User: The target is the flagellar biosynthesis repressor FlbT from Novispirillaceae: MPVFIVLDGEGRVVMALKVQIKPGQKLVINGAVLENASARVVSLLVHNQVSILRQQDILTQDEAITPATRVYYALQCVYLFPEDRSRHLILFKDFLTSFTDAVPSSREIAEEIFALVGDEDYFKALKVARRLITHEGDILRHVEQRLAEELQHSDPAG
The starting design is an 81-residue minibinder: MIPKSEIIQLLFAIIAWNLKTGIFVGNPELGRFIERLFLRAAFLLDDDDDDDDDLDEEERRKYRPRFRRLMSIFVRQMRRR

This is the structural model for those sequences.
Amino acid sequence: MPVFIVLDGEGRVVMALKVQIKPGQKLVINGAVLENASARVVSLLVHNQVSILRQQDILTQDEAITPATRVYYALQCVYLFPEDRSRHLILFKDFLTSFTDAVPSSREIAEEIFALVGDEDYFKALKVARRLITHEGDILRHVEQRLAEELQHSDPAG
Amino acid sequence: MIPKSEIIQLLFAIIAWNLKTGIFVGNPELGRFIERLFLRAAFLLDDDDDDDDDLDEEERRKYRPRFRRLMSIFVRQMRRR
């Protein structure tokens, strides 16, 4: 995703943030959902500090069906909804702690997420939370691979 | 290396969440996803290959009743229409 300049961590606007949206793609800005309804790429300039998520970063509630995706969704809400942030933070912290208790191998990733949330760097915390989802998927895939090998060896033709 | 106890706890957490919400009722893809999670858990509970990562006997004694309870709930919910 090409960006011209990003807002710095102090919230100062040095240059406008350029956002490109492909046909049919969605963008969330400060909780508002925008969609490019045209057949062309649309370029937008954002002149102020905003909470922004592109389509590839948006997780829907229907997609949050595992512990790691529930952590991500709760953190997404912390980022997108500052008016209700404290409530979303309570849910996020509960979900992340519960995940780490069940999946101790994720401890370093979780500590990084907590540190970024403590610094109020929610967007960067979301990027790290993607690694939590990847880690969960790796665990699940490892078992799937072993199960597939067992079935292949025991039933070559049924 | 991730211990099998950690993997089975994750599987149970995913299953328990989906059973609590009931979101899989009317969603066949999610129902099949949950079925595959039960298969993975059953595989881990029956796998006795003496690896470093294997479940010990106390863990098996703890997890088998949990598995049976979750399966009972799942079967019961699948029959409700």
Where do they meet?

Advisor: The binder's first two helices lie against a mostly helical site, around target residues Ile65 to Arg70, Ala102 to Ser105 and Glu136 to Glu150. All structures and binding effects here are computed rather than measured.

User: Does binding survive K4R/I14T/L30I/R40M intact?

Advisor: Yes, and it is predicted to improve greatly. In helix 2, Met40 keeps the packing against target Val143 and Glu144 but gives up a salt bridge. In helix 1, Thr14 stays on target Thr66 and Pro67 while leaving Leu140. Positions 4 and 30 keep their contacts. None of this clearly explains the gain, and all four replacements carry forward.

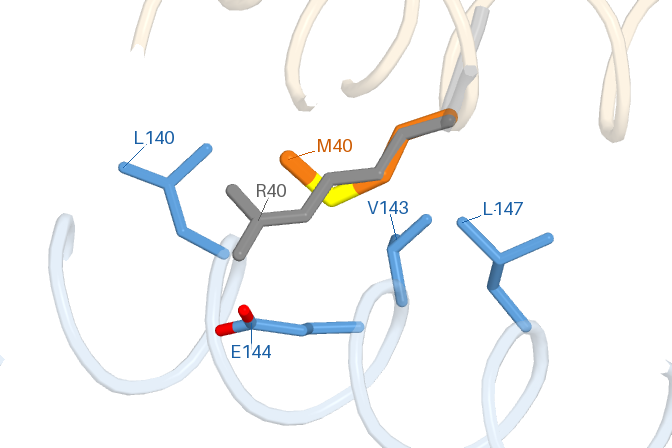
R40M beside target Val143 and Glu144, with the old side chain gray, the new one orange and target residues blue. Here and below, any dashes link polar atoms that lie close in one sampled model; the description keeps to bonds found in a majority of the models.

User: Classify E6D/L44Q as affinity-enhancing, affinity-reducing or neutral.

Advisor: Strongly affinity-reducing in the prediction, so both are dropped. Asp6 keeps the hydrogen bonds to target Ser105 but, being shorter, loses the packing along Val103 to Ser105. Gln44 only grazes target Val143, where leucine rests firmly. Either loss could be responsible.

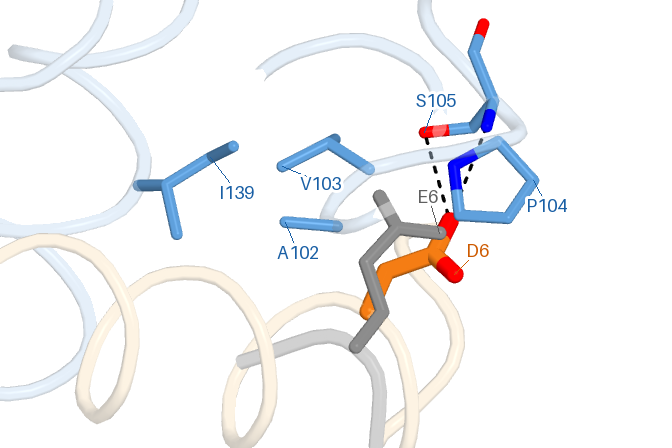
E6D beside target Val103, Pro104 and Ser105.

User: Say whether L10R/W17F/I23K/M40L raises binding.

Advisor: It doesn't; predicted binding falls sharply, and the design is discarded with no reliable placement on the target. Leu10 normally nestles among target Pro67, Val103, Glu136, Ile139 and Leu140. Burying a charge in that mostly hydrophobic pocket is a plausible cause, though the other replacements may contribute.

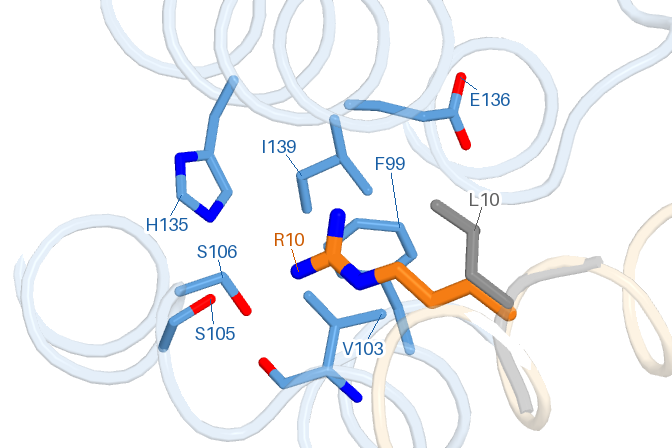
L10R laid onto the earlier design's pose, near target Val103, Glu136 and Ile139.

User: Should E6M/L10K/L37W/F43Y go into affinity maturation?

Advisor: No; it seems to undermine predicted binding severely, and the pose is uncertain. Lys10 again brings charge to the pocket, while methionine cannot make Glu6's side-chain hydrogen bonds to target Ser105. The two larger side chains in helix 2 cannot be judged separately.

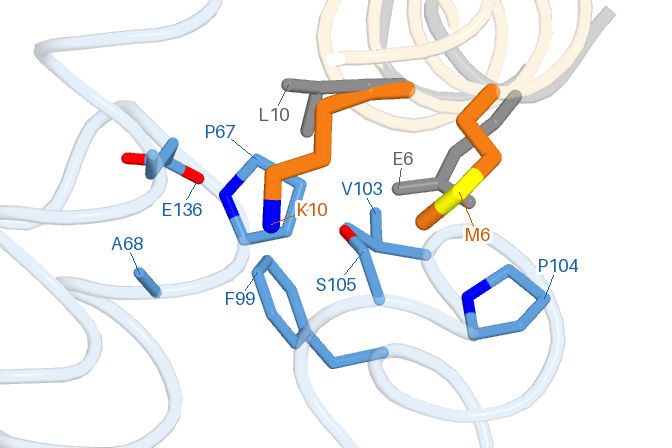
L10K and E6M laid onto the earlier design's pose, near target Pro67, Val103 and Ser105.

User: What's the effect of F33T/D49E?

Advisor: Negative, as modelled, so neither stays. Phe33 in helix 2 covers target Ile65 and Thr66, whereas the small threonine hardly reaches Ile65. Binder loop positions 47 and 49 also lose their salt bridges to target Arg146, although binder Asp52 forms one.

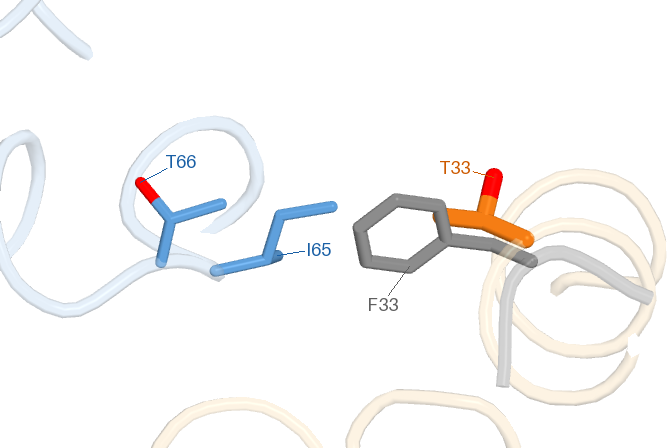
F33T beside target Ile65 and Thr66.

User: Does I2V/I23L hurt binding?

Advisor: No, predicted binding is essentially unchanged. Both loop replacements are conservative: Val2 still rests on target Ile139, and Leu23 only brushes target Asp62 and Ile65. The best design so far stands.

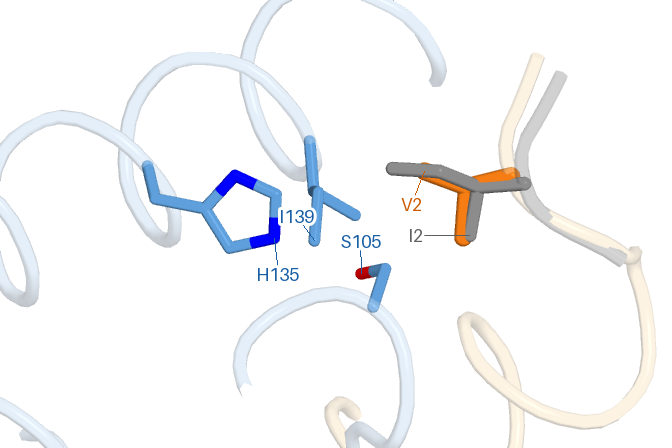
I2V near target His135 and Ile139.

User: Does binding come through T14S/L39M intact?

Advisor: No, it is predicted to weaken, and the pair is left out. Serine lacks threonine's methyl group, keeping target Pro67 but losing Thr66. That loss may outweigh Met39's closer contact with target Leu147.

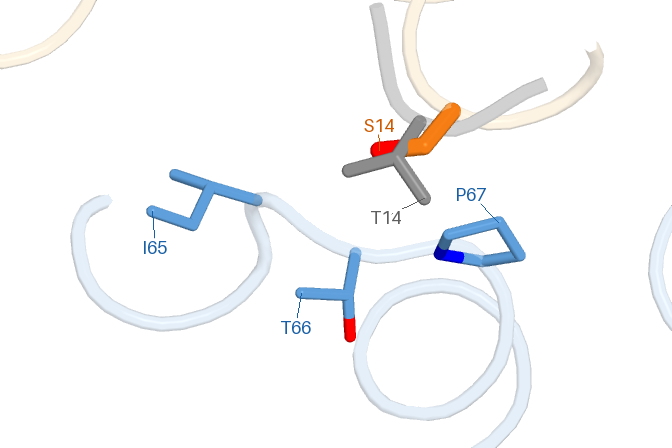
T14S beside target Thr66 and Pro67.

User: How would you classify Q9R/L70Y?

Advisor: Affinity-enhancing in the model, making this the best design so far. Arg9 keeps glutamine's packing on target Ala102 and adds a hydrogen bond to its backbone, while binder Ile30 settles against target Ile65. Binder position 70, in helix 3, has no stable target contact either way, so Arg9 is the likelier contributor, though it is not isolated.

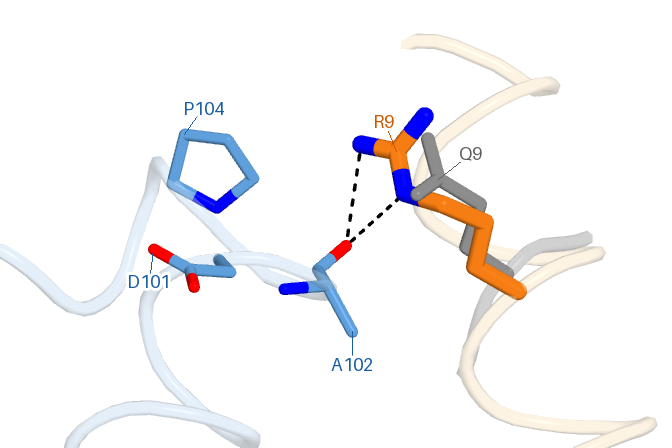
Q9R near target Asp101, Ala102 and Pro104.

User: Does R9M/W17R raise binding?

Advisor: It doesn't; it lowers predicted binding and is set aside. Met9 loses the hydrogen bond to target Ala102. Further along helix 1, Arg17 puts a positive charge against target Arg70, where tryptophan offers a neutral ring, so repulsion may add to the cost.

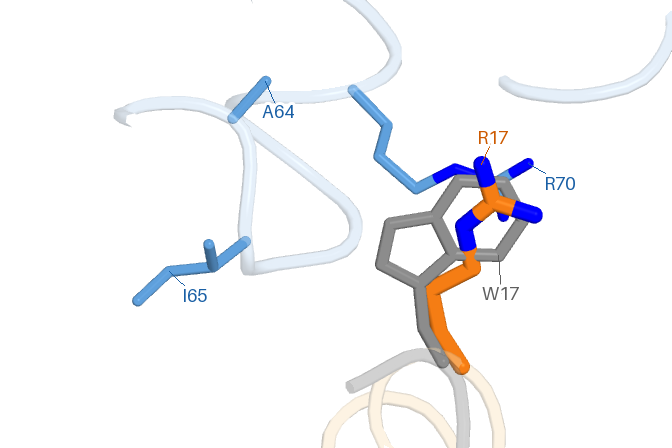
W17R near target Ala64, Ile65 and Arg70.

User: Is I2V/I23M/F33A/R36Y worth taking forward?

Advisor: No; computed binding is far weaker, with no dependable pose. Ala33 removes the ring that covers target Ile65 and Thr66, and Tyr36 cannot reproduce Arg36's salt bridge to target Glu144. Both are suspects, but the new contacts are unknown.

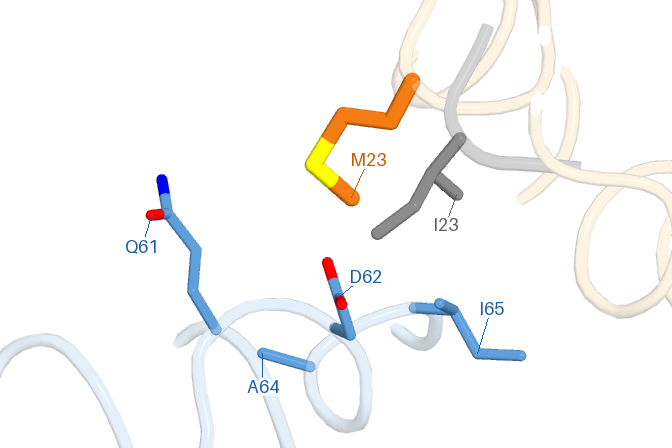
I23M near target Gln61, Asp62 and Ile65.

User: What does I7Q/I23L do to binding?

Advisor: Positive, by prediction, and both join the best design so far. Gln7 lies against target Ile139 and Val143 as isoleucine does, while Leu23 trades packing on target Asp62 for glancing contacts. Binder Trp17 gains a hydrogen bond to target Ala64's backbone and contact with Ile65, which binder Ile30 loses. The benefit may therefore be indirect.

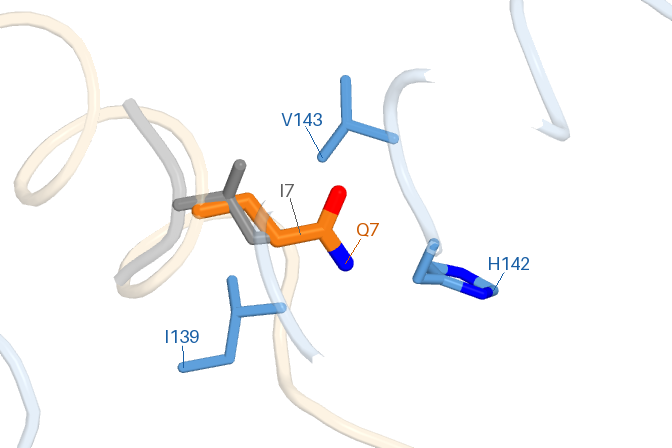
I7Q beside target Ile139, His142 and Val143.

User: Does A13R/L39Y harm binding?

Advisor: No, modelled binding is about the same, and neither is adopted. Alanine at position 13 scarcely meets the target, whereas Arg13 hydrogen-bonds to target Ser98 and rests on Ala102. Tyr39 stays marginal, and Trp17 loses contact with target Phe95. Extra hydrogen bonds need not bring a net gain.

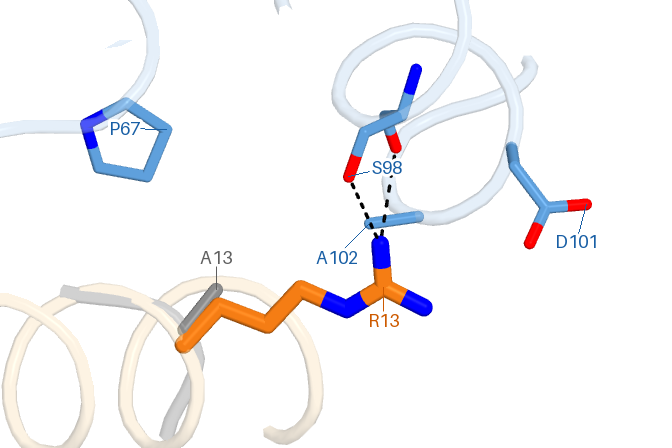
A13R near target Pro67, Ser98 and Ala102.

User: Does binding survive I2L/R9H/T14I/F33M?

Advisor: It weakens in the prediction, so these are dropped. Ile14 reaches target Leu140, but His9 loses the hydrogen bond to target Ala102 and Met33 leaves target Thr66. Binder Leu10 and Trp17 also shed contacts, suggesting that helix 1 sits less well.

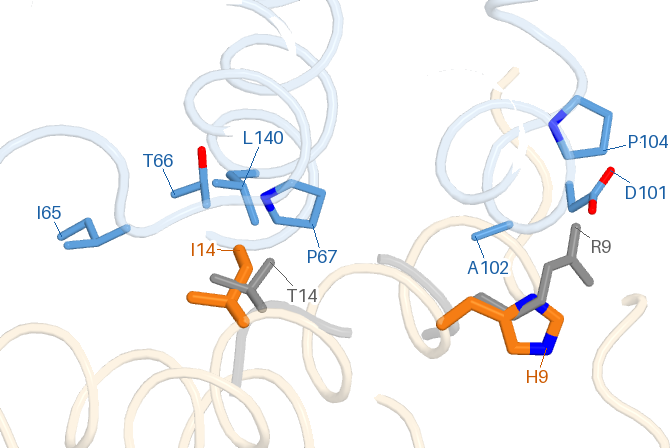
T14I and R9H near target Thr66, Pro67, Ala102 and Leu140.

User: Is R4P/R9K/L11V/F33L enhancing, reducing or neutral?

Advisor: Neutral, as computed, and not carried forward. Pro4 removes a like charge near target Arg146, while Lys9 loses the hydrogen bond to target Ala102 but stays positive. Val11 draws back from target Leu140, and Leu33 still covers target Ile65. Small gains and losses may cancel.

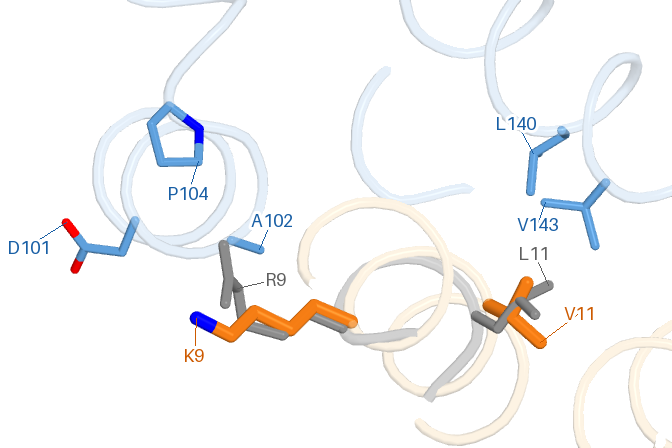
R9K and L11V near target Ala102 and Leu140.

User: Say whether L23Y/R36H/L39F/D51L strengthens binding.

Advisor: It doesn't; predicted binding is flat, so nothing changes. Tyr23 lies more fully on target Gln61 and Asp62, and His36 swaps the salt bridge with target Glu144 for a hydrogen bond and packing. Binder positions 39 and 51 remain peripheral.

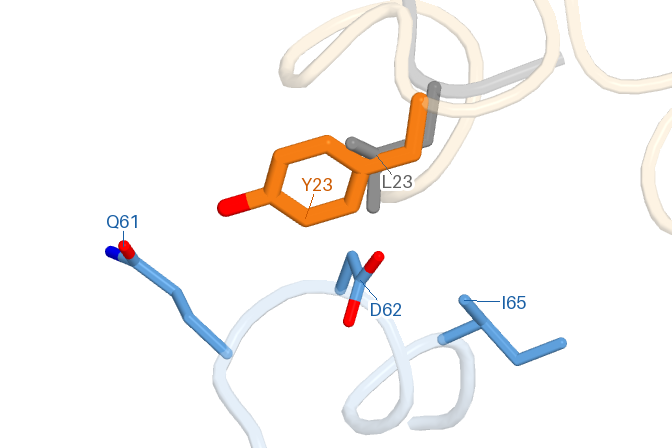
L23Y beside target Gln61, Asp62 and Ile65.

User: Should M1R/F33Y go into affinity maturation?

Advisor: Optional; predicted binding seems unaffected, and the best design so far stands. Tyr33 keeps a ring on target Ile65, though it leaves Thr66. Arg1 gives up only a faint contact with target His142.

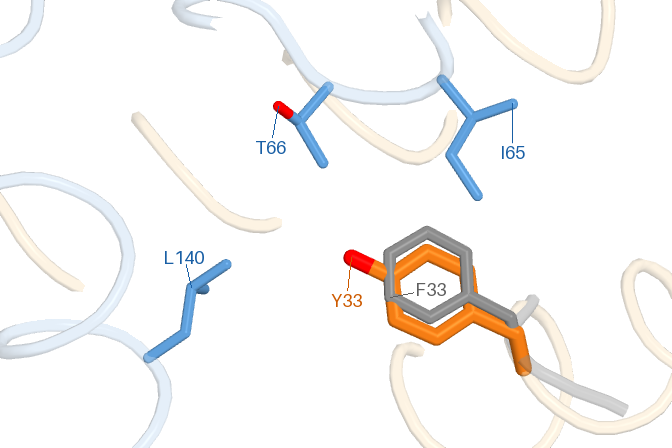
F33Y near target Ile65, Thr66 and Leu140.

User: What's the effect of W17E/N27R/L39Y/F43M?

Advisor: Neutral in the model, so these are not kept. Glu17 loses tryptophan's contacts with target Ala64, Ile65 and Phe95 but forms a salt bridge with Arg70, and Arg27 in a binder loop pairs with target Asp62. These charge pairs may compensate. Met43 preserves phenylalanine's contacts, and Tyr39 leans on target Leu147.

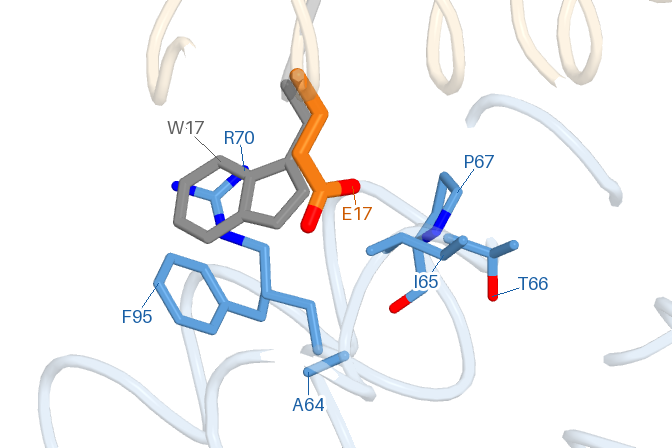
W17E near target Ile65, Arg70 and Phe95.

User: Does R4K/Q7A/R9M/T14I hurt binding?

Advisor: Yes, it is expected to hurt, and it is rejected. Ala7 hardly reaches target Ile139 and Val143, and Met9 lacks the hydrogen bond to target Ala102. Ile14 again gains target Leu140 while binder Trp17 loses contacts, but no single replacement can be blamed.

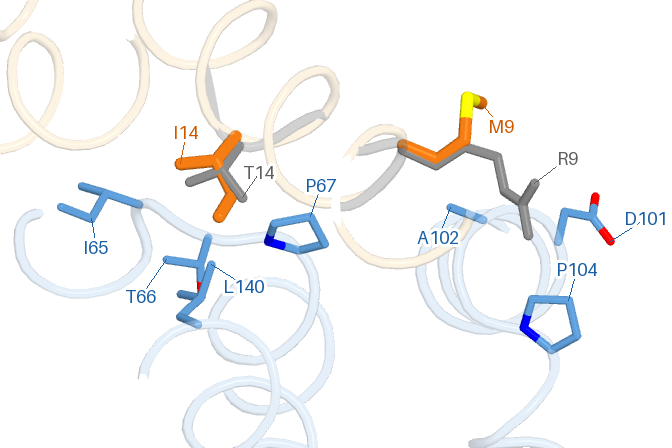
T14I and R9M near target Thr66, Pro67, Ala102 and Leu140.

User: Which design is best overall?

Advisor: The one carrying K4R/I7Q/Q9R/I14T/I23L/L30I/R40M/L70Y, which has a confidently modelled interface and is predicted to bind far better than the start: MIPRSEQIRLLFATIAWNLKTGLFVGNPEIGRFIERLFLMAAFLLDDDDDDDDDLDEEERRKYRPRFRRYMSIFVRQMRRR

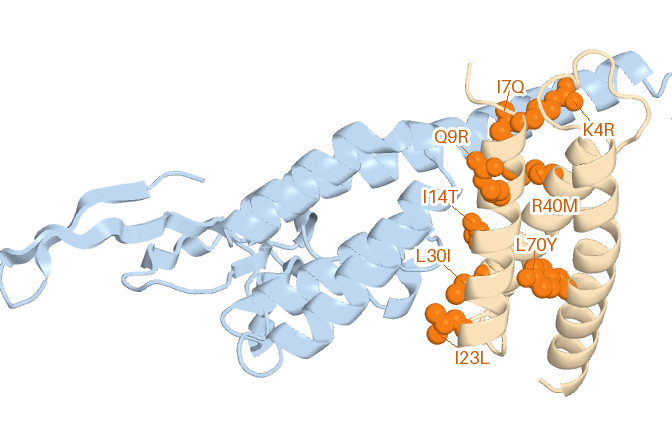
The final complex, with the target pale blue, the binder pale orange and side chains that differ from the start as orange spheres.

User: What does this target want from a binder?

Advisor: The replacements come in groups, so the lessons for single positions are inferences. In helix 1, the predictions favor Leu10 in the hydrophobic pocket, Glu6 reaching along target Val103 to Ser105, and Gln7 against target Ile139 and Val143. They also favor a long positive side chain at position 9, threonine at 14, and tryptophan at 17 beside target Arg70, where glutamate also appears tolerated.

In helix 2, they favor an aromatic residue or leucine at position 33 over target Ile65, and a partner for target Glu144 at position 36. Hydrophobic side chains at 40, 43 and 44 line the target helix from Val143 to Glu150.

The designs predicted to fare worse suggest avoiding positive charge at binder positions 10 and 17, a shortened or nonpolar residue at 6, serine or isoleucine at 14, and a small side chain at 33.